# Nanobody design against a Helicobacter canis LprI-domain protein

The target is a lysozyme inhibitor LprI N-terminal domain-containing protein from Helicobacter canis, possibly a single domain of it. The site combines a helical surface with neighbouring loops, and the binder is a 118-residue nanobody.

Target sequence: MCIAKAGFYVLMCSLCSLRADVEFRSSWQGHYTHKAHKDYTIAIKSCANNLCTLIITKDTKDSTPKLIYQATLRLLDYTRAEVDSACDFALETHLLESSELQIPLHLAITKNTCLQEAPLQVSPHPNKKSNMWERVVVYPSFDCAKARTNNERSICTSTSLTTPLQDIVLNDIYALLLQSLPKQARKSLKASQKQWLSELMLCDGDEQCIAQGYKARIFELENLYASYL

Starting nanobody: QVKLEESGGGLVQAGGSLRLSCAASGSLFFLKRVGWFRQAPGKEREFVADIKVYSNKTYYADSVKGRFTIYRDNYKNTVYLQMNSLKPEDTAVYYCNAIFRITGREYWGQGTQVTVSS

Modelled complex:
Amino acid sequence: MCIAKAGFYVLMCSLCSLRADVEFRSSWQGHYTHKAHKDYTIAIKSCANNLCTLIITKDTKDSTPKLIYQATLRLLDYTRAEVDSACDFALETHLLESSELQIPLHLAITKNTCLQEAPLQVSPHPNKKSNMWERVVVYPSFDCAKARTNNERSICTSTSLTTPLQDIVLNDIYALLLQSLPKQARKSLKASQKQWLSELMLCDGDEQCIAQGYKARIFELENLYASYL
Amino acid sequence: QVKLEESGGGLVQAGGSLRLSCAASGSLFFLKRVGWFRQAPGKEREFVADIKVYSNKTYYADSVKGRFTIYRDNYKNTVYLQMNSLKPEDTAVYYCNAIFRITGREYWGQGTQVTVSS
């Protein structure tokens, strides 16, 4: 389901996602694993209004992973989140390495009275990578099950995190601009975004071409924000 | 355009405390760091403290370490500078400064006067 933008933007969104975009979601959405507990996965998805679905599963010999925990996760800011429940379960993101996008790729569990599983206990020494959950998938702004273009398929199958990170960041910037700009500037922004997407289609799935296009557009959109706000 | 509005300045006796606020008119989402600089009469502007938005890491000038604390409130798009154990040497105009995450564009507030009397 998406927040509908008619026509071209349907390719970039689920129809309900365009309402109330989450400012924090780019720091959180994804799929996390831990090198010491490879059979466990933490997934943070379906973020809207700073509320996400938290799903924790354990791989089994069966075809379907076992559901360990599901809760509503409330994003408090770029670095802190906690479940909305009677017991305590809290997470922190960590930006351990400088990057142009300033997106954390590591996650620590900071409180847990909800679960007894040893791999899910409070992270020791959370400033060390080896004690953290690593973000190994970033969910882009669109549903990968509905990917239709070669660019979308390339983003969804990328073995690096570059293009899916760029996609979620670009679309968060775009949503904040739409909320912030006056009416005439919003019309111009929508037209330029449509034109940019048409030009990006010329990449035809080439991941380097896609990454360069996203990098340039993110730069342009932030400059636009700086100029009008 | 993005505006940075400083508040909380004023006159205080040595040993006292003040809290400065820097309210951004836009979202902190677009910023990688927000910080404070100060300028005393006849001196160059000098760094005081900053905070990195996405990591919450803080940095302080040696002259203020242990006395000043910087922190942020993302929902109010505001960064605070708690100034304790103030000295006459802290007298200055305090300026909020912000740097955009991607482009590196720099913004300055208009400044707020802090005067510490002996």

Numbering is sequential along each chain, not an antibody scheme. All structures and effects described here are unverified predictions from a structural model. Each mutant is built on, and compared with, the incumbent, the best design so far.

## CDR2 and the flank of CDR3

Swapped into the starting design, p.Ser55Val is predicted to impair binding. Serine and valine both rest against target Leu95, and binder Tyr54 gains a contact with target Pro104. These contacts do not explain the decline, though this CDR2 position may prefer a small, polar residue.

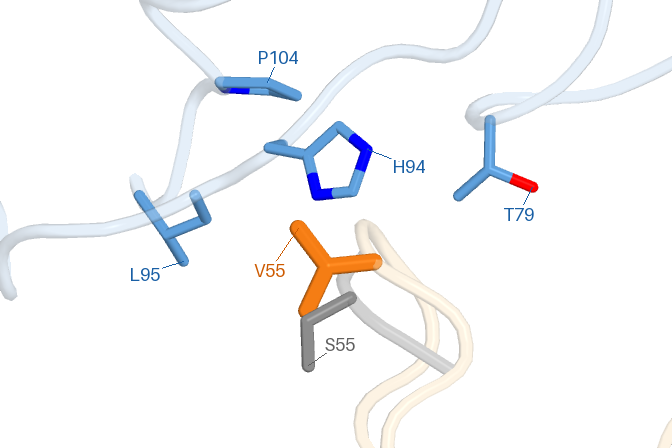
The p.Ser55Val replacement near target Thr79, His94, Leu95 and Pro104, with the old side chain gray, the new one orange and target residues blue. Throughout, dashed lines are the polar contacts of just the one model drawn; the text follows the consensus of the predictions, so the two can differ.

Bearing p.Arg105Gly, the binder is expected to bind with about unchanged strength, and the incumbent stays. This CDR3 arginine only grazes target Asn223 and Ala226, while glycine makes no lasting contact. Binder Gln1 adds a backbone hydrogen bond to Ala226. The arginine apparently contributes little.

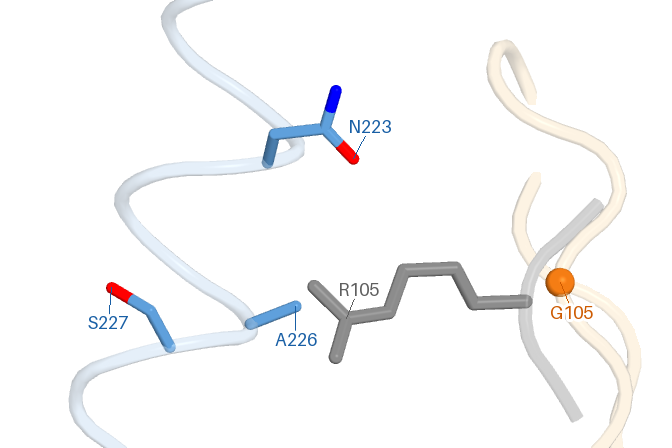
The p.Arg105Gly replacement with target Asn223, Ala226 and Ser227.

The p.Val53Tyr mutant engages the target less strongly than the incumbent in the model. In CDR2, valine packs against target Tyr78, which the new ring scarcely reaches. Binder Lys32 and Tyr54 also lose target Gln102, suggesting that the bulky ring disturbs its neighbours.

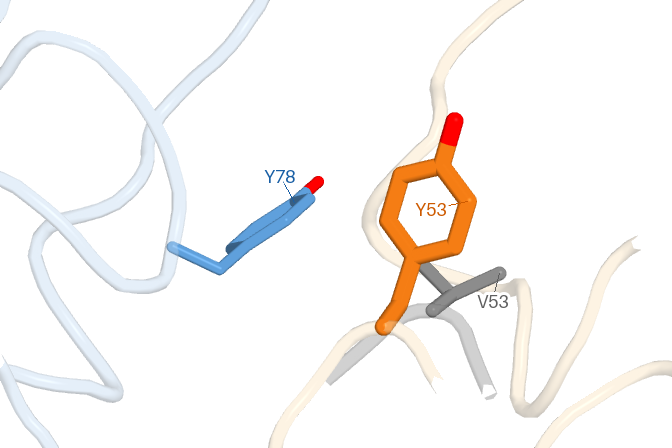
The p.Val53Tyr replacement beside target Tyr78.

## The CDR3 tip and the CDR2 turn

Introduced into CDR3, p.Ile102Arg severely impairs predicted binding. Isoleucine lies against target Leu101, Ile218, Phe219 and Glu222, with a backbone hydrogen bond to Glu222. With arginine, the binder cannot be placed reliably. Burying a charge in this largely hydrophobic pocket is probably costly, despite the nearby glutamate.

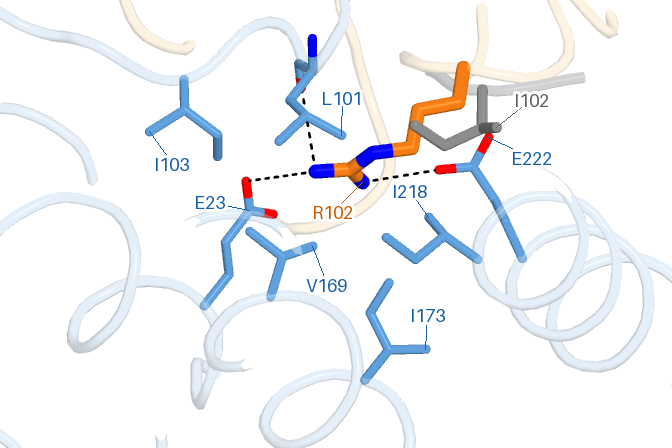
The p.Ile102Arg replacement with target Leu101, Val169, Ile173, Ile218 and Glu222.

With p.Ser55Leu, the binder is predicted to bind less strongly. Leucine keeps serine's contact with target Leu95, but in CDR1, binder Phe29 gives up target Asp172 and Leu176 and picks up Val22. As with valine, extra hydrophobic bulk brings no benefit, and here it may shift how the binder sits.

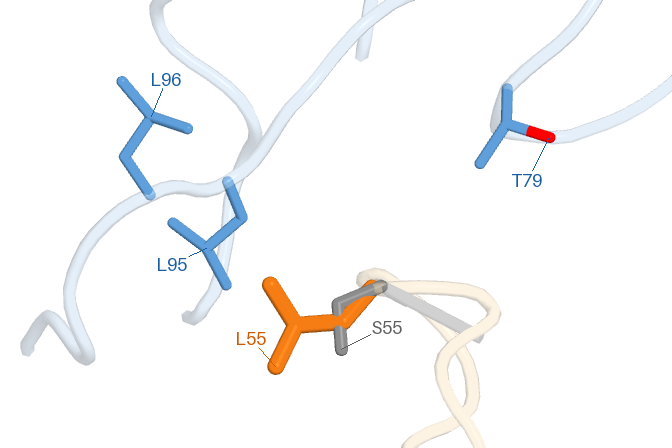
The p.Ser55Leu replacement with target Thr79, Leu95 and Leu96.

The p.Arg101Tyr mutant is expected to engage the target far less strongly than the incumbent. This CDR3 arginine hydrogen-bonds to the backbone of target Leu101 and lies along Gln102, whereas tyrosine leaves no dependable binding arrangement. A rigid ring presumably cannot reproduce arginine's reach and hydrogen bonding.

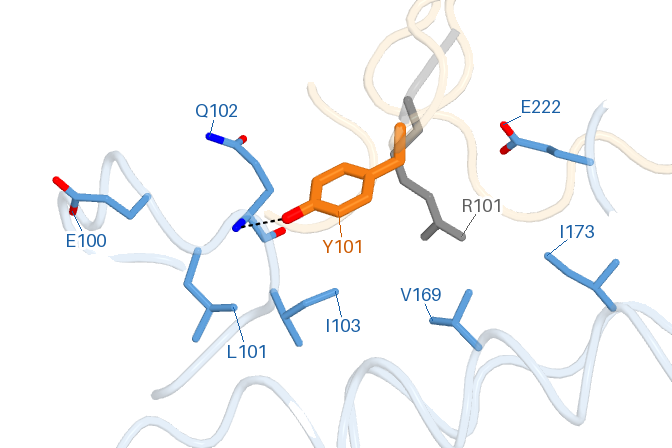
The p.Arg101Tyr replacement with target Glu100, Leu101, Gln102 and Glu222.

Placed in the incumbent, p.Ile102Phe boosts predicted binding and is carried forward. Phenylalanine keeps target Leu101, Ile218 and Glu222, including the backbone hydrogen bond, and trades Phe219 for Val169 and Ile173. Binder Gln1 also gains a backbone bond to target Ala226. The ring probably fills the hydrophobic pocket more completely.

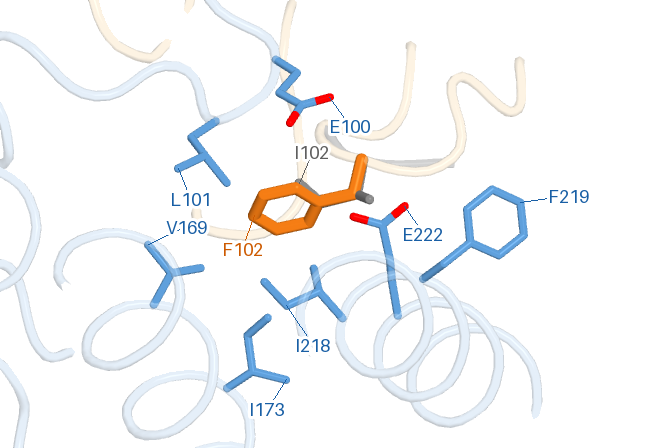
The p.Ile102Phe replacement among target Leu101, Val169, Ile173, Ile218, Phe219 and Glu222.

Carrying p.Asn56Arg in CDR2, the binder is modelled to bind less strongly. Asparagine has no persistent partner, while arginine packs against and hydrogen-bonds to target Thr79. However, binder Gln1 loses its bond to target Ala226, and binder Tyr54 loses target Gln102. These losses may outweigh the local gain.

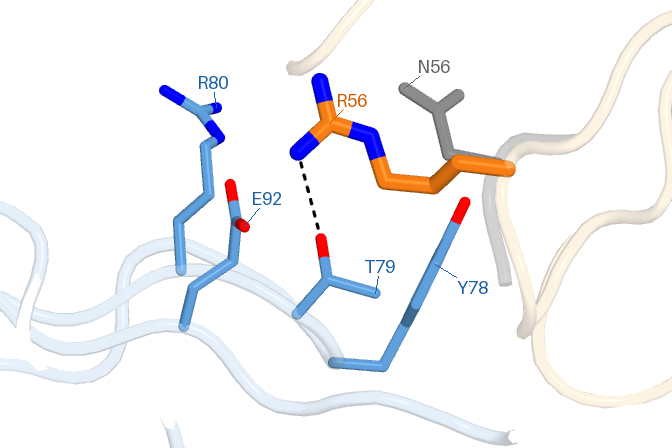
The p.Asn56Arg replacement with target Tyr78, Thr79, Arg80 and Glu92.

The p.Tyr54Phe mutant is predicted to engage the target more strongly and becomes the incumbent. Either ring packs against target Tyr78 and Gln102, while binder Ser27 and Phe29 gain contacts with target Glu23. The hydroxyl has no evident partner on the target, so removing it may lower the cost of burying this CDR2 ring.

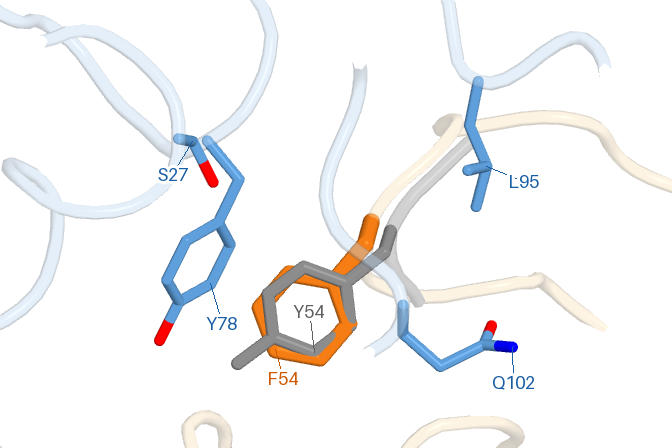
The p.Tyr54Phe replacement with target Ser27, Tyr78, Leu95 and Gln102.

Swapped in together, p.Val53Ile and p.Arg105Leu boost computed binding, and both are kept. Isoleucine retains the contact with target Tyr78, perhaps fitting more snugly than valine without tyrosine's bulk. Arg105 hydrogen-bonds to target Asn223 in the incumbent, whereas leucine only brushes it. Neither replacement is tested alone, so the credit cannot be divided.

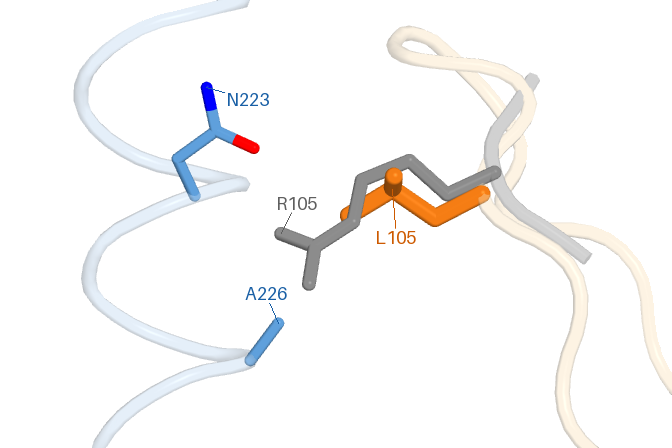
The p.Arg105Leu replacement with target Asn223 and Ala226.

## CDR1 and the helical face

Bearing p.Ser27Thr and p.Phe30Leu, the binder is expected to bind less strongly. Threonine preserves the backbone hydrogen bond to target Tyr225 and adds contact with Leu176. Leucine keeps target Ile173, Leu176 and Tyr225 but misses Glu222, and binder Phe54 loses target Gln102. The smaller residue 30 may cover the helices less well, though either replacement could be responsible.

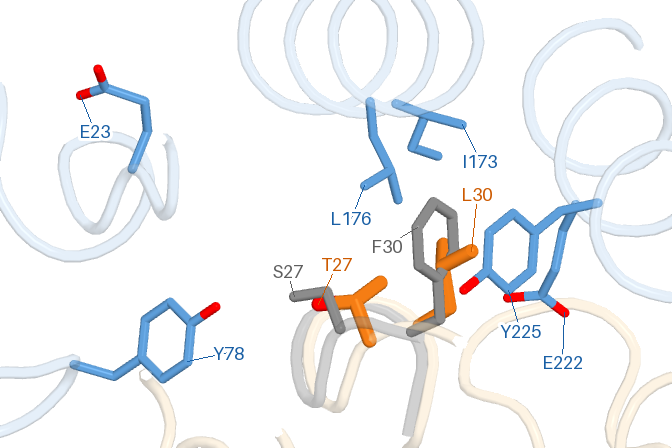
The p.Ser27Thr and p.Phe30Leu replacements with target Ile173, Leu176, Glu222 and Tyr225.

The mutant combining p.Gly26Arg and p.Lys32Arg has weaker predicted engagement than the incumbent. Glycine just skims target Tyr225 and Leu229, while Arg26 packs against both and Ser180, with hydrogen bonds to Arg19 and Ser180. Arg32 adds a hydrogen bond to target Gln102, which lysine simply lies against. Binder Tyr75, in the framework, loses target Phe24. That loss or reduced loop flexibility might offset the gains, but the cause is unresolved.

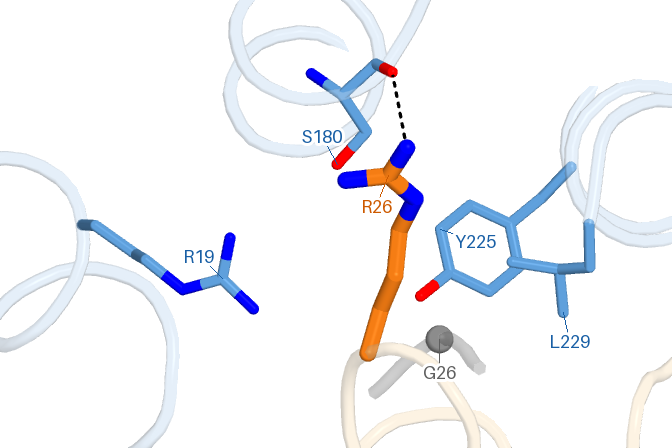
The p.Gly26Arg replacement with target Arg19, Ser180, Tyr225 and Leu229.

Introduced as a pair, p.Phe30Leu and p.Thr103Ser are predicted to impair binding. Leucine holds target Ile173 and Tyr225 but loses Leu176 and Glu222. In CDR3, serine keeps target Phe219 and the hydrogen bonds to Glu222, but lacks threonine's packing against that glutamate. Both mutants containing Leu30 fare worse, which points toward phenylalanine without isolating its effect.

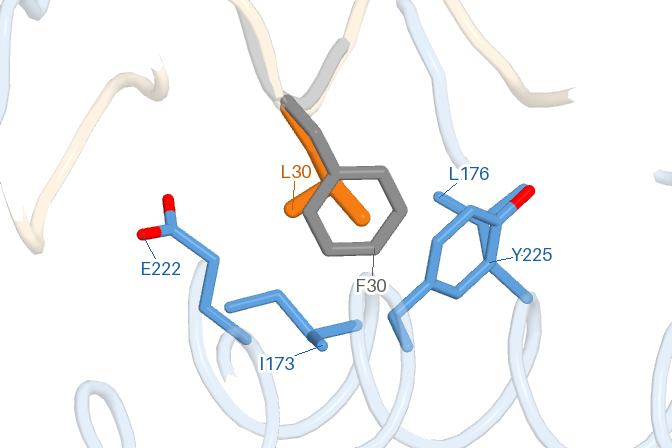
The p.Phe30Leu replacement with target Ile173, Leu176, Glu222 and Tyr225.

## The rim around target Thr79

With p.Asn56Arg and p.Leu105Arg, the binder binds less strongly in the model. Asn56 now rests against target Thr79, and arginine keeps that contact while adding a salt bridge to Glu92. Arg105 restores the hydrogen bond to target Asn223, which leucine only skims. Neither addition accounts for the decline.

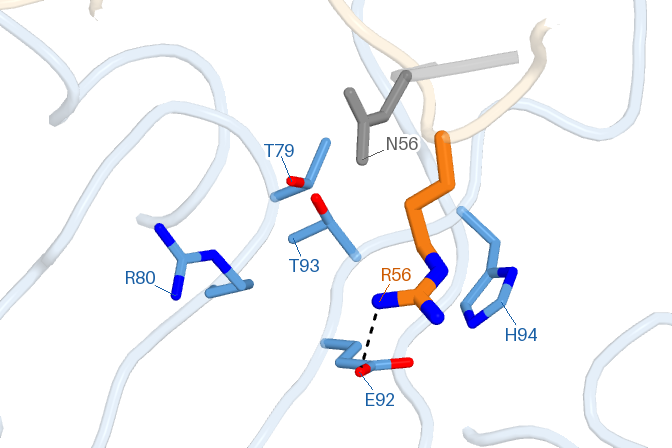
The p.Asn56Arg replacement with target Thr79, Arg80, Glu92 and His94.

The mutant with p.Asn56Arg alone is expected to engage the target less strongly than the incumbent. Where asparagine meets only target Thr79, arginine hydrogen-bonds to Thr79, His94 and the Thr93 backbone, and forms a salt bridge with Glu92. Every mutant with Arg56 fares worse, so these bonds may not repay the cost of desolvating and immobilizing a long, charged side chain.

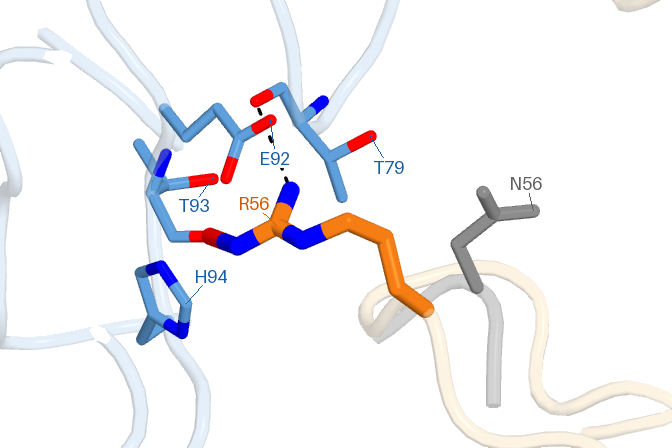
The p.Asn56Arg replacement with target Thr79, Glu92, Thr93 and His94.

## What the target wants

The best design carries p.Val53Ile, p.Tyr54Phe, p.Ile102Phe and p.Arg105Leu. It is predicted to bind far better than the starting nanobody, with a confidently modelled interface.

Final nanobody: QVKLEESGGGLVQAGGSLRLSCAASGSLFFLKRVGWFRQAPGKEREFVADIKIFSNKTYYADSVKGRFTIYRDNYKNTVYLQMNSLKPEDTAVYYCNAIFRFTGLEYWGQGTQVTVSS

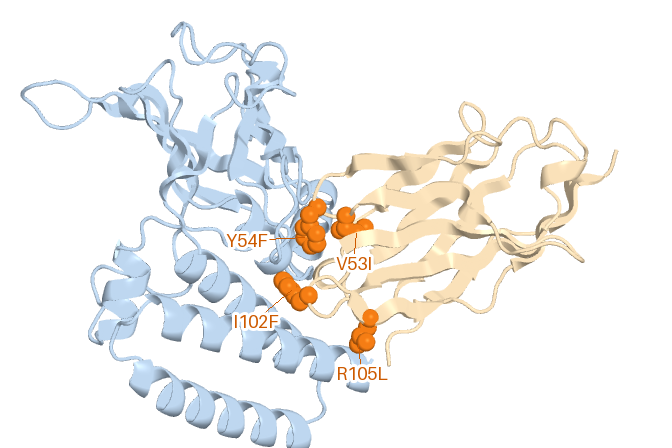
The final complex, with the target pale blue, the binder pale orange and side chains that differ from the start as orange spheres.

The predictions favor hydrophobic packing supported by well-placed hydrogen bonds. In CDR3, position 102 suits phenylalanine, filling the pocket of target Leu101, Val169, Ile173 and Ile218. Beside it, binder Arg101 bonds to the target Leu101 backbone and binder Thr103 to target Glu222. Position 105 appears tolerant.

In CDR1, binder Phe29 and Phe30 cover target Ile173 and Leu176, although Phe29 is never varied. In CDR2, the predictions favor a branched aliphatic residue at 53 and phenylalanine at 54 against target Tyr78, followed by the small, polar Ser55 and Asn56.

They argue against arginine at 102 and tyrosine at 101 above all, and also against tyrosine at 53, hydrophobic bulk at 55 and arginine at 56. Less certainly, they disfavor shrinking Phe30 or Thr103 and adding arginines to CDR1. Extra polar contacts at the rim do not by themselves improve predicted binding.